# Design review: a minibinder for molybdenum cofactor cytidylyltransferase

The site on this Clostridiaceae molybdenum cofactor cytidylyltransferase mixes leucine and aromatic side chains with lysines and acidic residues, spread over a helix, a strand and nearby loops. The chemical problem is to cover the nonpolar surface without stranding those charges away from water or a partner.

Target sequence: MISGIILAAGKGSRMGNDKLALPLEGKPILEHVIMSAKQSKLDEIILVWGRYRSSKELAEKYGIYACENKGFEMGMSTSIISGLGCISPQSEGVMFLLGDMPFVKALHINGLIETYEKNPKGIVMPMCDGKRGNPVLFSKIFYEELKQLKGDIGARGLITKHMEQVTSVTFYEDSTLRDIDTQEEYGKYRRGI

Starting binder: MSFKGLTDAERAKAKRLYKAAKKGDPDSQVEFYDYLAQLALKYGYPDLSEGYREQKELLKSLQ

Predicted complex (target, then binder):
């Protein structure tokens, strides 16, 4: 069983409001992520929300359990920990999907899962142009270390610590690198550039 | 795809096709995803290959 955790508890502070609710091609940014996860081979999908109830409501529209992170102001690590508390006890691996990365599609998710199934004790990470991307899939052997994360940097340090257990998947197009974090980025991607 | 065993020629071709596809030409985008589907299948990633093929067919249907 591989569980997907959609991280949607971010503040959106650089854009000054609920950025995950902004329309992209006629649908909220977050809805693209939800749809891609639902179309994938993930066995379970939950969504971690915090500040904006619109994220909770959107998850519920798609029948996805909305897991509240009451500590969202204290950094991304609290959302990872909250999400791990909400997945099935039978989960053997977890993929973290970022709610602000609407260009990650089911094909990327499935390629990471397919790679993981060849070595189900490790970490699977996308790479594009030498850069680490998202989403990242972790075996359950990393759950205790994930629960000990602190601050805003997420799991990048843990990935670096365990590079010998990381399998990288190269994607030539940059979908696994593109988040929407500024008004300039939103304007650019809304126009299809 | 870690693409273990991916040749330098295969890498170069994928990069060339991506560069052409980035210009937004639909025929170049179809060619790019078609090639990625072939590579994924060749290297033992049938699910990823199917995903690239579906993307190719979607792009063709929009023309």
């Amino acid at each position: 069983m591989i569980s997907g955790i959609i991280l949607a508890a971010g503040k959106g502070s650089r854009m000054g409001n609920d950025k995950l609710a902004l329309p992209l091609e006629g649908k909220p940014i977050l809805e693209h992520v939800i749809m891609s996860a639902k179309q994938s081979k993930l066995d379970e999908i939950i969504l971690v929300w915090g500040r904006y109830r619109s994220s909770k409501e959107l998850a519920e529209k798609y029948g996805i359990y909305a897991c509240e992170n009451k500590g969202f102001e204290m950094g991304m690590s609290t959302s990872i920990i909250s999400g791990l508390g909400c997945i099935s006890p039978q989960s053997e691996g977890v993929m973290f999907l970022l709610g602000d990365m609407p260009f990650v599609k089911a094909l990327h998710i499935n390629g990471l899962i397919e790679t993981y199934e060849k070595n189900p004790k490790g970490i699977v990470m996308p790479m594009c142009d030498g850069k680490r991307g998202n989403p990242v899939l972790f075996s359950k052997i990393f759950y205790e270390e994930l629960k000990q994360l602190k601050g805003d940097i997420g799991a990048r340090g843990l990935i670096t610590k365990h590079m010998e257990q990381v399998t990288s998947v190269t994607f030539y197009e940059d979908s696994t690198l593109r988040d929407i974090d500024t008004q300039e980025e939103y304007g650019k991607y809304r126009r299809g550039i | 795809m870690s693409f273990k065993g991916l040749t330098d020629a295969e890498r170069a071709k994928a990069k060339r096709l991506y560069k052409a596809a980035k210009k937004g030409d639909p025929d170049s985008q179809v060619e790019f995803y078609d090639y990625l589907a072939q590579l994924a299948l060749k290297y033992g990633y049938p699910d990823l290959s199917e995903g690239y093929r579906e993307q190719k067919e979607l792009l063709k249907s929009l023309q």

The binder has 63 residues, so any higher number below belongs to the target. Its first two helices meet target Tyr172 and Glu173, while its third helix and the preceding loop lie against the target helix running from Leu107 to Lys118. Its N-terminus forms backbone hydrogen bonds with target Ser168 and Thr170.

All structures and binding effects here come from computation rather than measurement. Each variant applies its swaps to the best binder so far, called the template, and is judged against it.

## 1. Asp47→Val + Gly51→Met

In the binder's third helix, Asp47 forms a salt bridge with target Lys41 but sits near the like charge of Glu114, and Gly51 only grazes Leu107. This variant is predicted to lose much of its affinity, and the template stands. No reliable pose emerges. Methionine may crowd a spot suited to glycine, but the two swaps cannot be separated here.

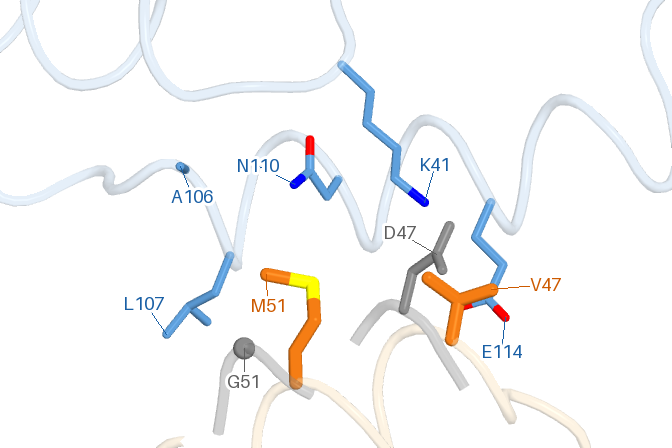
Asp47→Val + Gly51→Met, with old side chains in gray, new ones in orange and target residues, including Lys41, Leu107 and Glu114, in blue. Each close-up shows one of several predicted models, with close polar atoms joined by dashes; the discussion ignores those that don't recur across predictions.

## 2. Met1→Tyr + Tyr45→Asn

Binder Met1 pairs its backbone with target Thr170, and loop residue Tyr45 rests on Glu114, Thr115 and Lys118. With these swaps, the modelled binder ends up binding far worse, so neither is kept. The pose shifts: Tyr1 reaches Tyr172, Asn45 finds no lasting partner, and binder Ala14 and Tyr18 leave Tyr172. Lost packing at position 45 plausibly contributes.

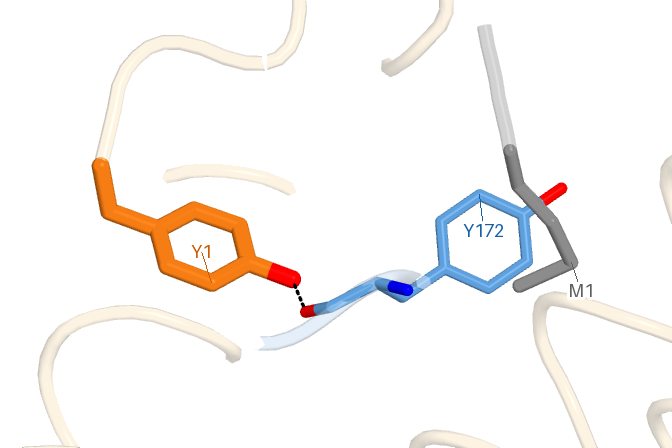
Met1→Tyr beside target Tyr172, with the old binder overlaid on the new pose.

## 3. Gly44→Ala + Leu48→Thr

The backbone of binder Gly44 hydrogen-bonds to target Lys118, while Leu48, in the third helix, covers Leu107 and Gly111. Carrying both swaps, the predicted complex appears far less stable than the template, which stays. The binder cannot be placed with confidence. Threonine offers less nonpolar surface and alanine may strain the loop, so either could be responsible.

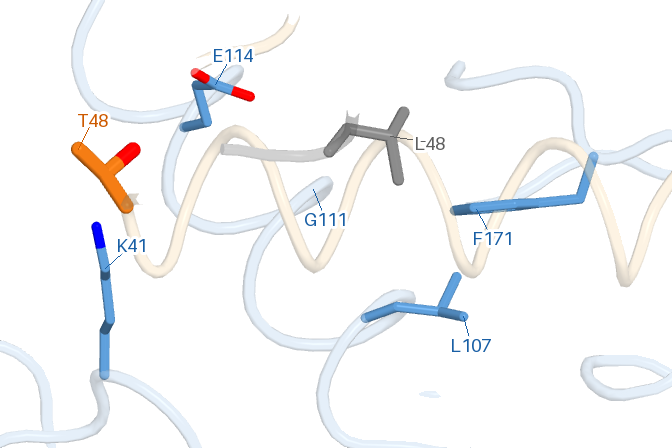
Leu48→Thr near target Leu107, Gly111 and Phe171, with the variant overlaid on the earlier pose.

## 4. Tyr45→Met

The ring of binder Tyr45 lies across target Glu114, Thr115 and Lys118. In the model, Tyr45→Met appears to improve binding, and this variant becomes the template. Met45 settles against Gly111 and Glu114. Glycine leaves a hollow on a helix surface, which a flexible nonpolar chain probably fills better than a rigid ring.

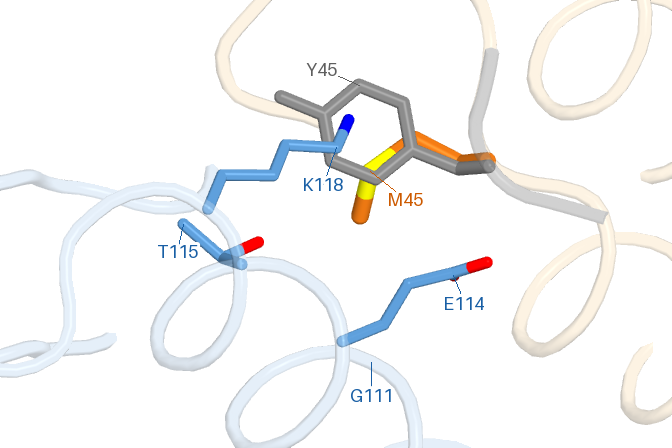
Tyr45→Met with target Gly111, Glu114, Thr115 and Lys118.

## 5. Arg11→Trp

Arg11, in the binder's first helix, makes only glancing contact with target Tyr172. I read the prediction for Arg11→Trp as a large loss for binding, and the swap is dropped. There is no trustworthy pose to explain it, though the indole may be too bulky here.

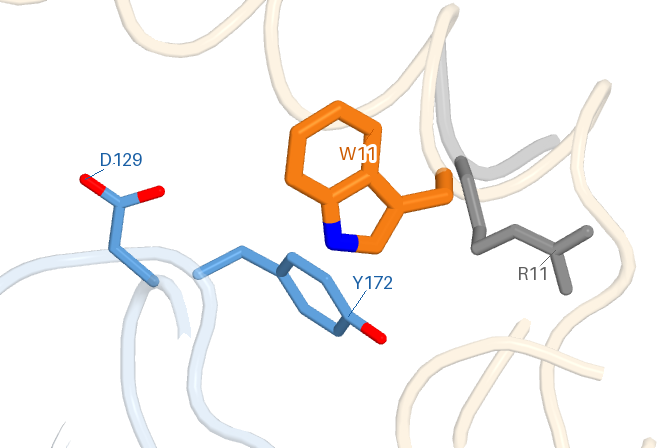
Arg11→Trp with target Asp129 and Tyr172.

## 6. Met45→Asn

Binder Met45 sits against target Gly111 and Glu114. The Met45→Asn variant loses a great deal of predicted affinity, so methionine stays. Asn45 holds no steady contact, and the binder adopts a different pose. This single swap suggests that a short polar amide cannot replace the packing of methionine or tyrosine, which also fits variant 2.

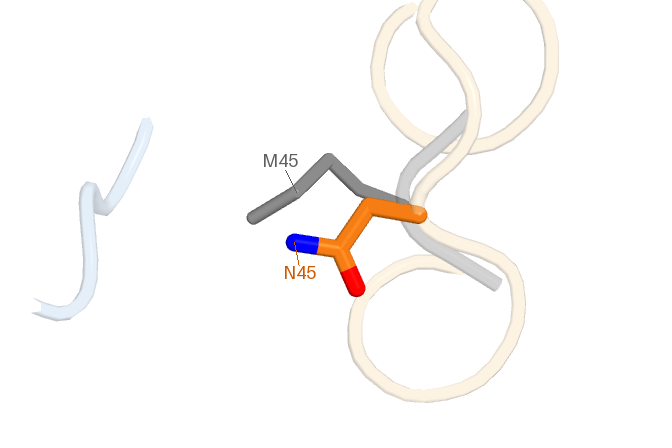
Met45→Asn, with the old binder overlaid on the new pose and no target residue near enough to draw.

## 7. Asp47→Val + Gln55→Glu

Binder Asp47 lies by target Lys41 and Glu114, and Gln55, farther along the third helix, touches Leu107. As for this pair, the binder ends up with better predicted binding, and both swaps enter the template.

Val47 gives up the salt bridge but keeps the packing and the backbone hydrogen bond to Glu114. Glu55 adds a salt bridge to Lys105, and binder Leu48 now reaches Phe171. Relief of charge repulsion and the new ion pair may both help. Since valine is accommodated here, Gly51→Met becomes the likelier culprit in variant 1.

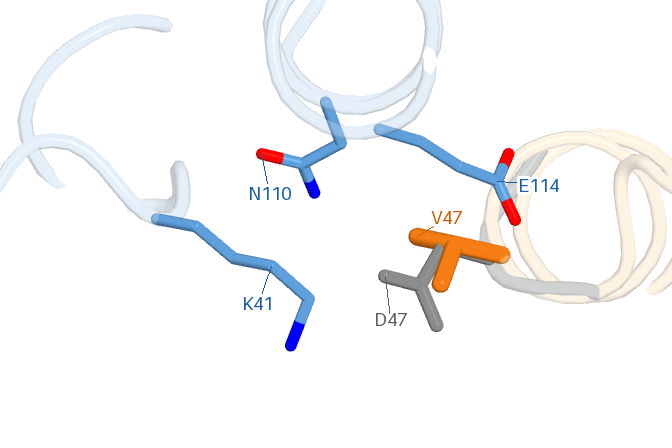
Asp47→Val with target Lys41, Asn110 and Glu114.

## 8. Leu6→Val + Leu48→Ile

Leu6, in the binder's opening loop, touches target Tyr172. Binder Leu48 contacts Leu107, Gly111 and Phe171, and its backbone bonds to Glu114. With these swaps, the computed complex looks much less stable, and the template is retained. Val6 still meets Tyr172, but Ile48 loses Leu107 and the hydrogen bond, while binder Lys15, Tyr18 and Phe32 leave Tyr172. Branching close to the backbone may disturb the fit at either position.

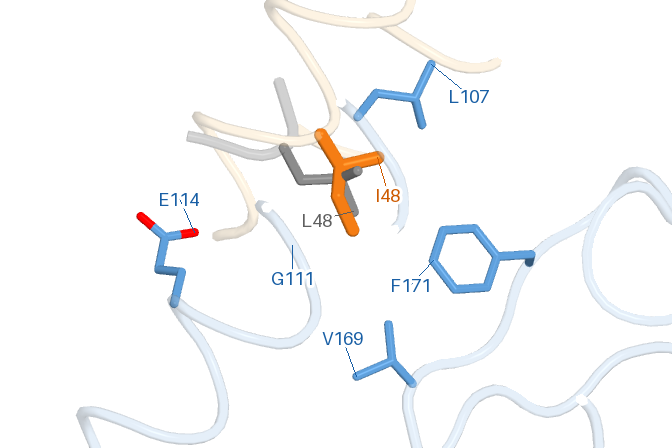
Leu48→Ile with target Leu107, Gly111, Glu114 and Phe171.

## 9. Arg11→Asp + Tyr18→Trp

In the binder's first helix, Arg11 skims target Tyr172, while Tyr18 lies against Tyr172 and Glu173 and hydrogen-bonds to Asp174. Together the swaps appear to improve modelled binding, and both are carried forward.

Asp11 touches and hydrogen-bonds to Tyr172. Trp18 bonds to that residue's backbone and spans Tyr172 through Asp174, and binder Lys22 gains a salt bridge to Asp174. A short acceptor and a broad ring seem to complement this loop, although neither swap can take sole credit.

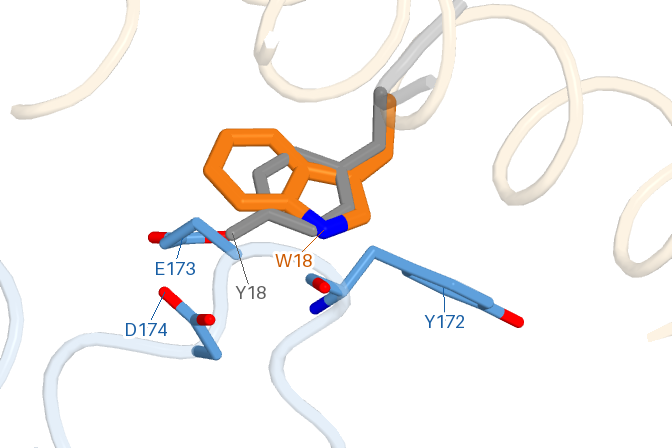
Tyr18→Trp with target Tyr172, Glu173 and Asp174.

## 10. Leu48→Ala

Binder Leu48 occupies the patch formed by target Leu107, Gly111 and Phe171. As I see it, Leu48→Ala is a major predicted loss for binding, so leucine remains. Ala48 keeps only the backbone bond to Glu114, and the salt bridges from binder Lys22 and Glu55 disappear. A methyl group is probably too small to seat the helix on this patch.

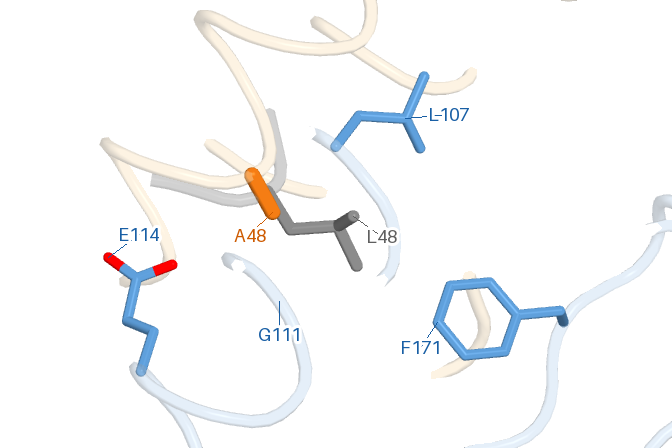
Leu48→Ala with target Leu107, Gly111, Glu114 and Phe171.

## 11. Met45→Asn + Leu48→His

Binder Met45 and Leu48 jointly cover target Gly111 and its surroundings. This variant is expected to lose affinity sharply and is set aside. The model gives no dependable pose. Both swaps put polar groups where nonpolar chains had packed, and Met45→Asn is already costly alone, so histidine's share is unknown.

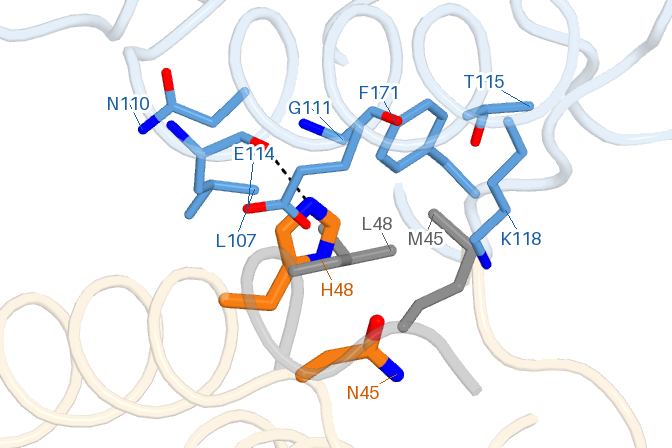
Met45→Asn + Leu48→His with target Leu107, Gly111, Glu114 and Phe171.

## 12. Leu36→Gln + Tyr52→Leu

Leu36, in the binder's second helix, brushes target Tyr172 and Glu173. Tyr52, in the third, rests on Leu107 and Glu173 and hydrogen-bonds to the latter. After these swaps, the binder ends up binding far worse in the prediction, and the template holds. Gln36 remains peripheral, Leu52 has no stable contact, and binder Asp11 and Lys15 lose Tyr172. Removing the tyrosine's link between target helix and loop is a likely cause, though it is not isolated.

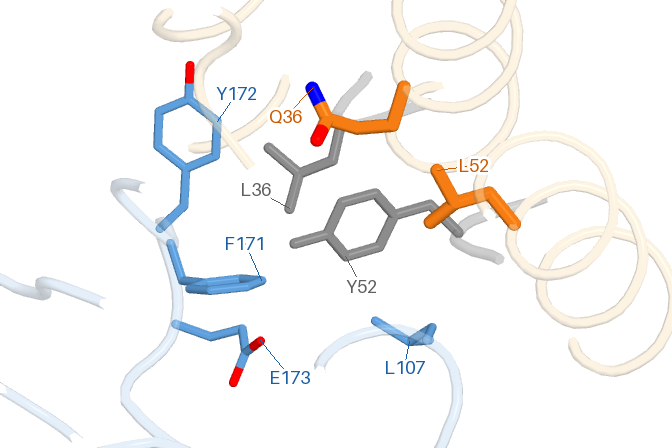
Leu36→Gln + Tyr52→Leu with target Leu107, Phe171, Tyr172 and Glu173.

## 13. Leu6→Ile + Leu36→Ile

Binder Leu6 leans on target Tyr172, which binder Leu36 only just reaches. Carrying two isoleucines, the modelled complex appears about as stable as the template, which is kept. Ile6 recedes from Tyr172 as Ile36 closes in, and binder Trp18 loses contact with Asp174. These small packing changes may offset each other.

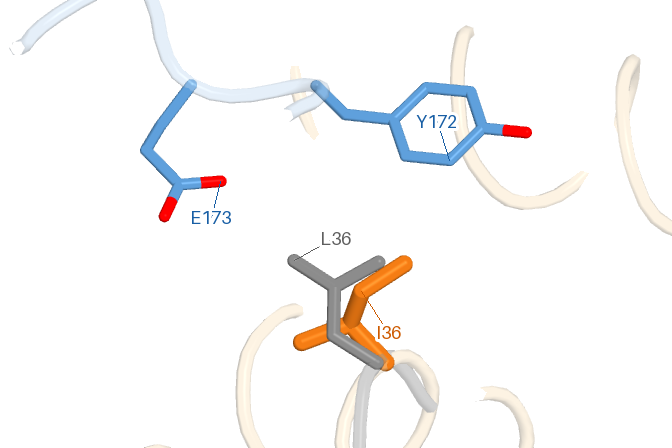
Leu36→Ile with target Tyr172 and Glu173.

## 14. Leu6→Asp + Tyr52→Trp

Binder Leu6 contacts target Tyr172, and binder Tyr52 bridges Leu107 and Glu173. These swaps appear to impair predicted binding and are not adopted. Asp6 makes no persistent contact, while Trp52 preserves the packing but lacks the hydrogen bond to Glu173. Contacts with Asp174 and Phe171 also lapse elsewhere. Either the lost nonpolar contact at position 6 or the missing hydroxyl at 52 could matter.

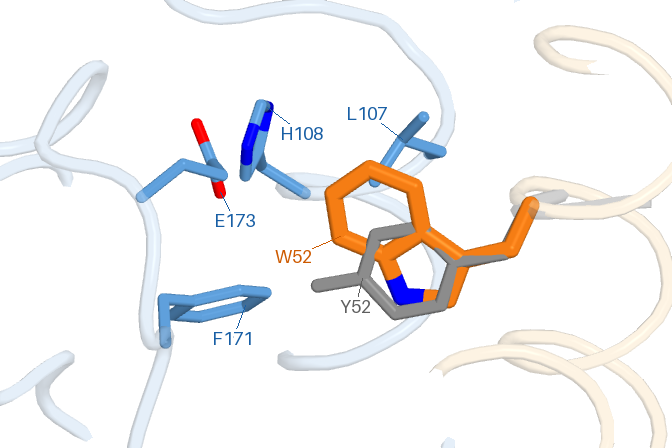
Tyr52→Trp with target Leu107, His108, Phe171 and Glu173.

## 15. Phe3→Tyr

Phe3, near the binder's N-terminus, lies on target Thr170. To my eye, the computed effect of Phe3→Tyr is a non-event for binding, and the template is unchanged. Tyr3 keeps the same contact, although the salt bridge from binder Lys22 to Asp174 drops out. The added hydroxyl seems to find no useful partner.

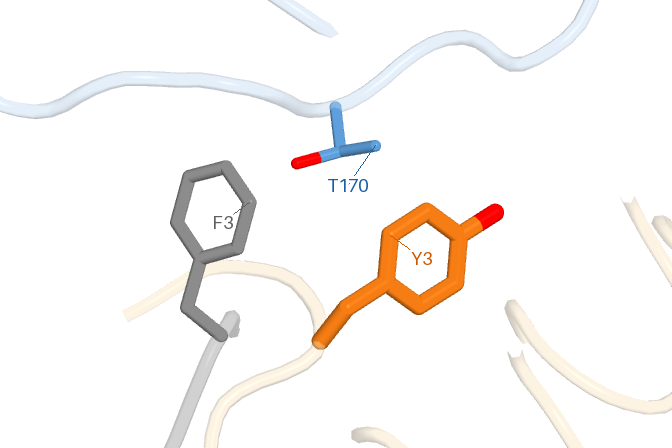
Phe3→Tyr beside target Thr170, with the old binder overlaid on the new pose.

## 16. Phe3→Met + Leu6→Phe

Binder Phe3 and Leu6 touch target Thr170 and Tyr172, respectively. This variant roughly keeps its predicted affinity and does not replace the template. Met3 makes only faint contact, whereas Phe6 reaches both Thr170 and Tyr172, so one ring may substitute for the other. Binder Lys22 again loses its salt bridge, suggesting that this bond contributes little.

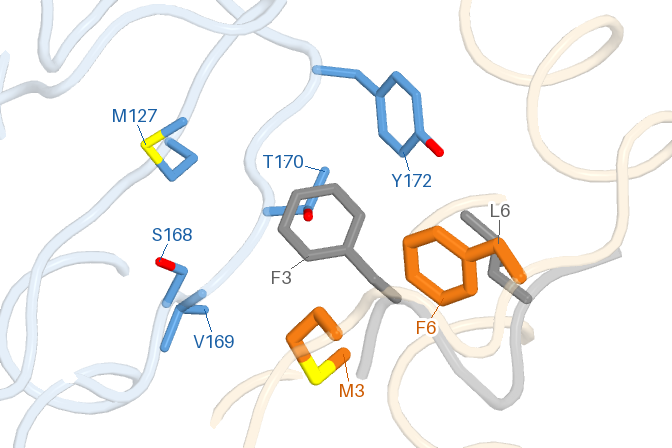
Phe3→Met + Leu6→Phe with target Ser168, Thr170 and Tyr172.

## 17. Asp11→Phe + Gly44→Trp

Binder Asp11 hydrogen-bonds to target Tyr172, and the backbone of binder Gly44 bonds to Lys118. With both swaps, the binder ends up with far weaker predicted binding, and neither is retained. Phe11 touches Tyr172 without the hydrogen bond, Trp44 keeps the backbone bond, and contacts with Asp174 and Phe171 are lost elsewhere. A poor fit for large rings at position 11 would agree with variant 5, but replacing the loop glycine may also hurt.

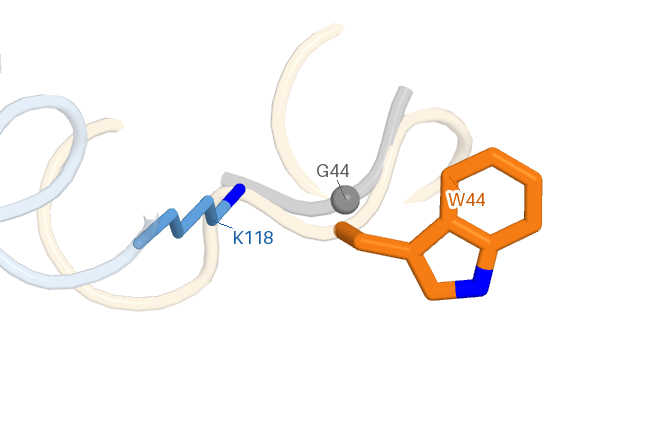
Gly44→Trp with target Lys118.

## What this target wants from a binder

The best design is variant 9, carrying Arg11→Asp + Tyr18→Trp + Tyr45→Met + Asp47→Val + Gln55→Glu. It is predicted to bind far better than the starting binder, with a confidently modelled interface.

Final binder: MSFKGLTDAEDAKAKRLWKAAKKGDPDSQVEFYDYLAQLALKYGMPVLSEGYREEKELLKSLQ

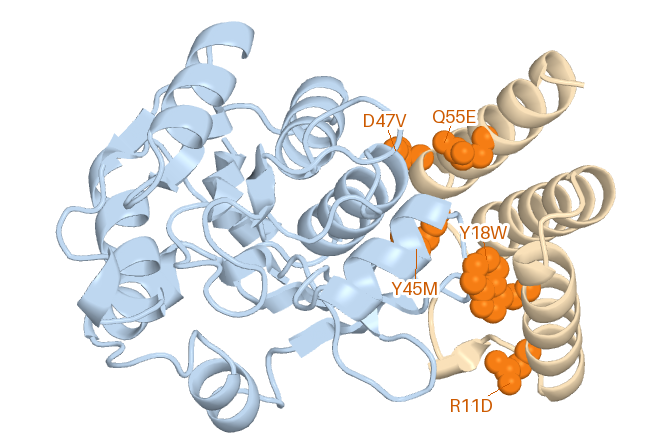
The whole final complex, with the target pale blue, the binder pale orange and side chains that differ from the start as orange spheres.

On the target helix, the predictions favor closely fitted nonpolar side chains: binder Leu48 over Leu107, Gly111 and nearby Phe171, with Met45 beside it. These two positions have the clearest support from single swaps. Binder Val47 and Glu55 are favored as a pair, placing a neutral group by target Glu114 and an acid by Lys105.

Around target Tyr172 through Asp174, the predictions favor packing combined with hydrogen bonds, supplied by binder Asp11, Trp18 and Tyr52. Binder Ala14, Lys15 and Phe32 add contacts but remain untested. Binder positions 3, 6 and 36 tolerate some exchanges among largely nonpolar side chains.

The predictions argue against asparagine at binder position 45, alanine at 48 and tryptophan at 11. On the weaker evidence of combined swaps, they also discourage replacing binder Gly44, Gly51 or Tyr52, or trading Leu48 even for isoleucine.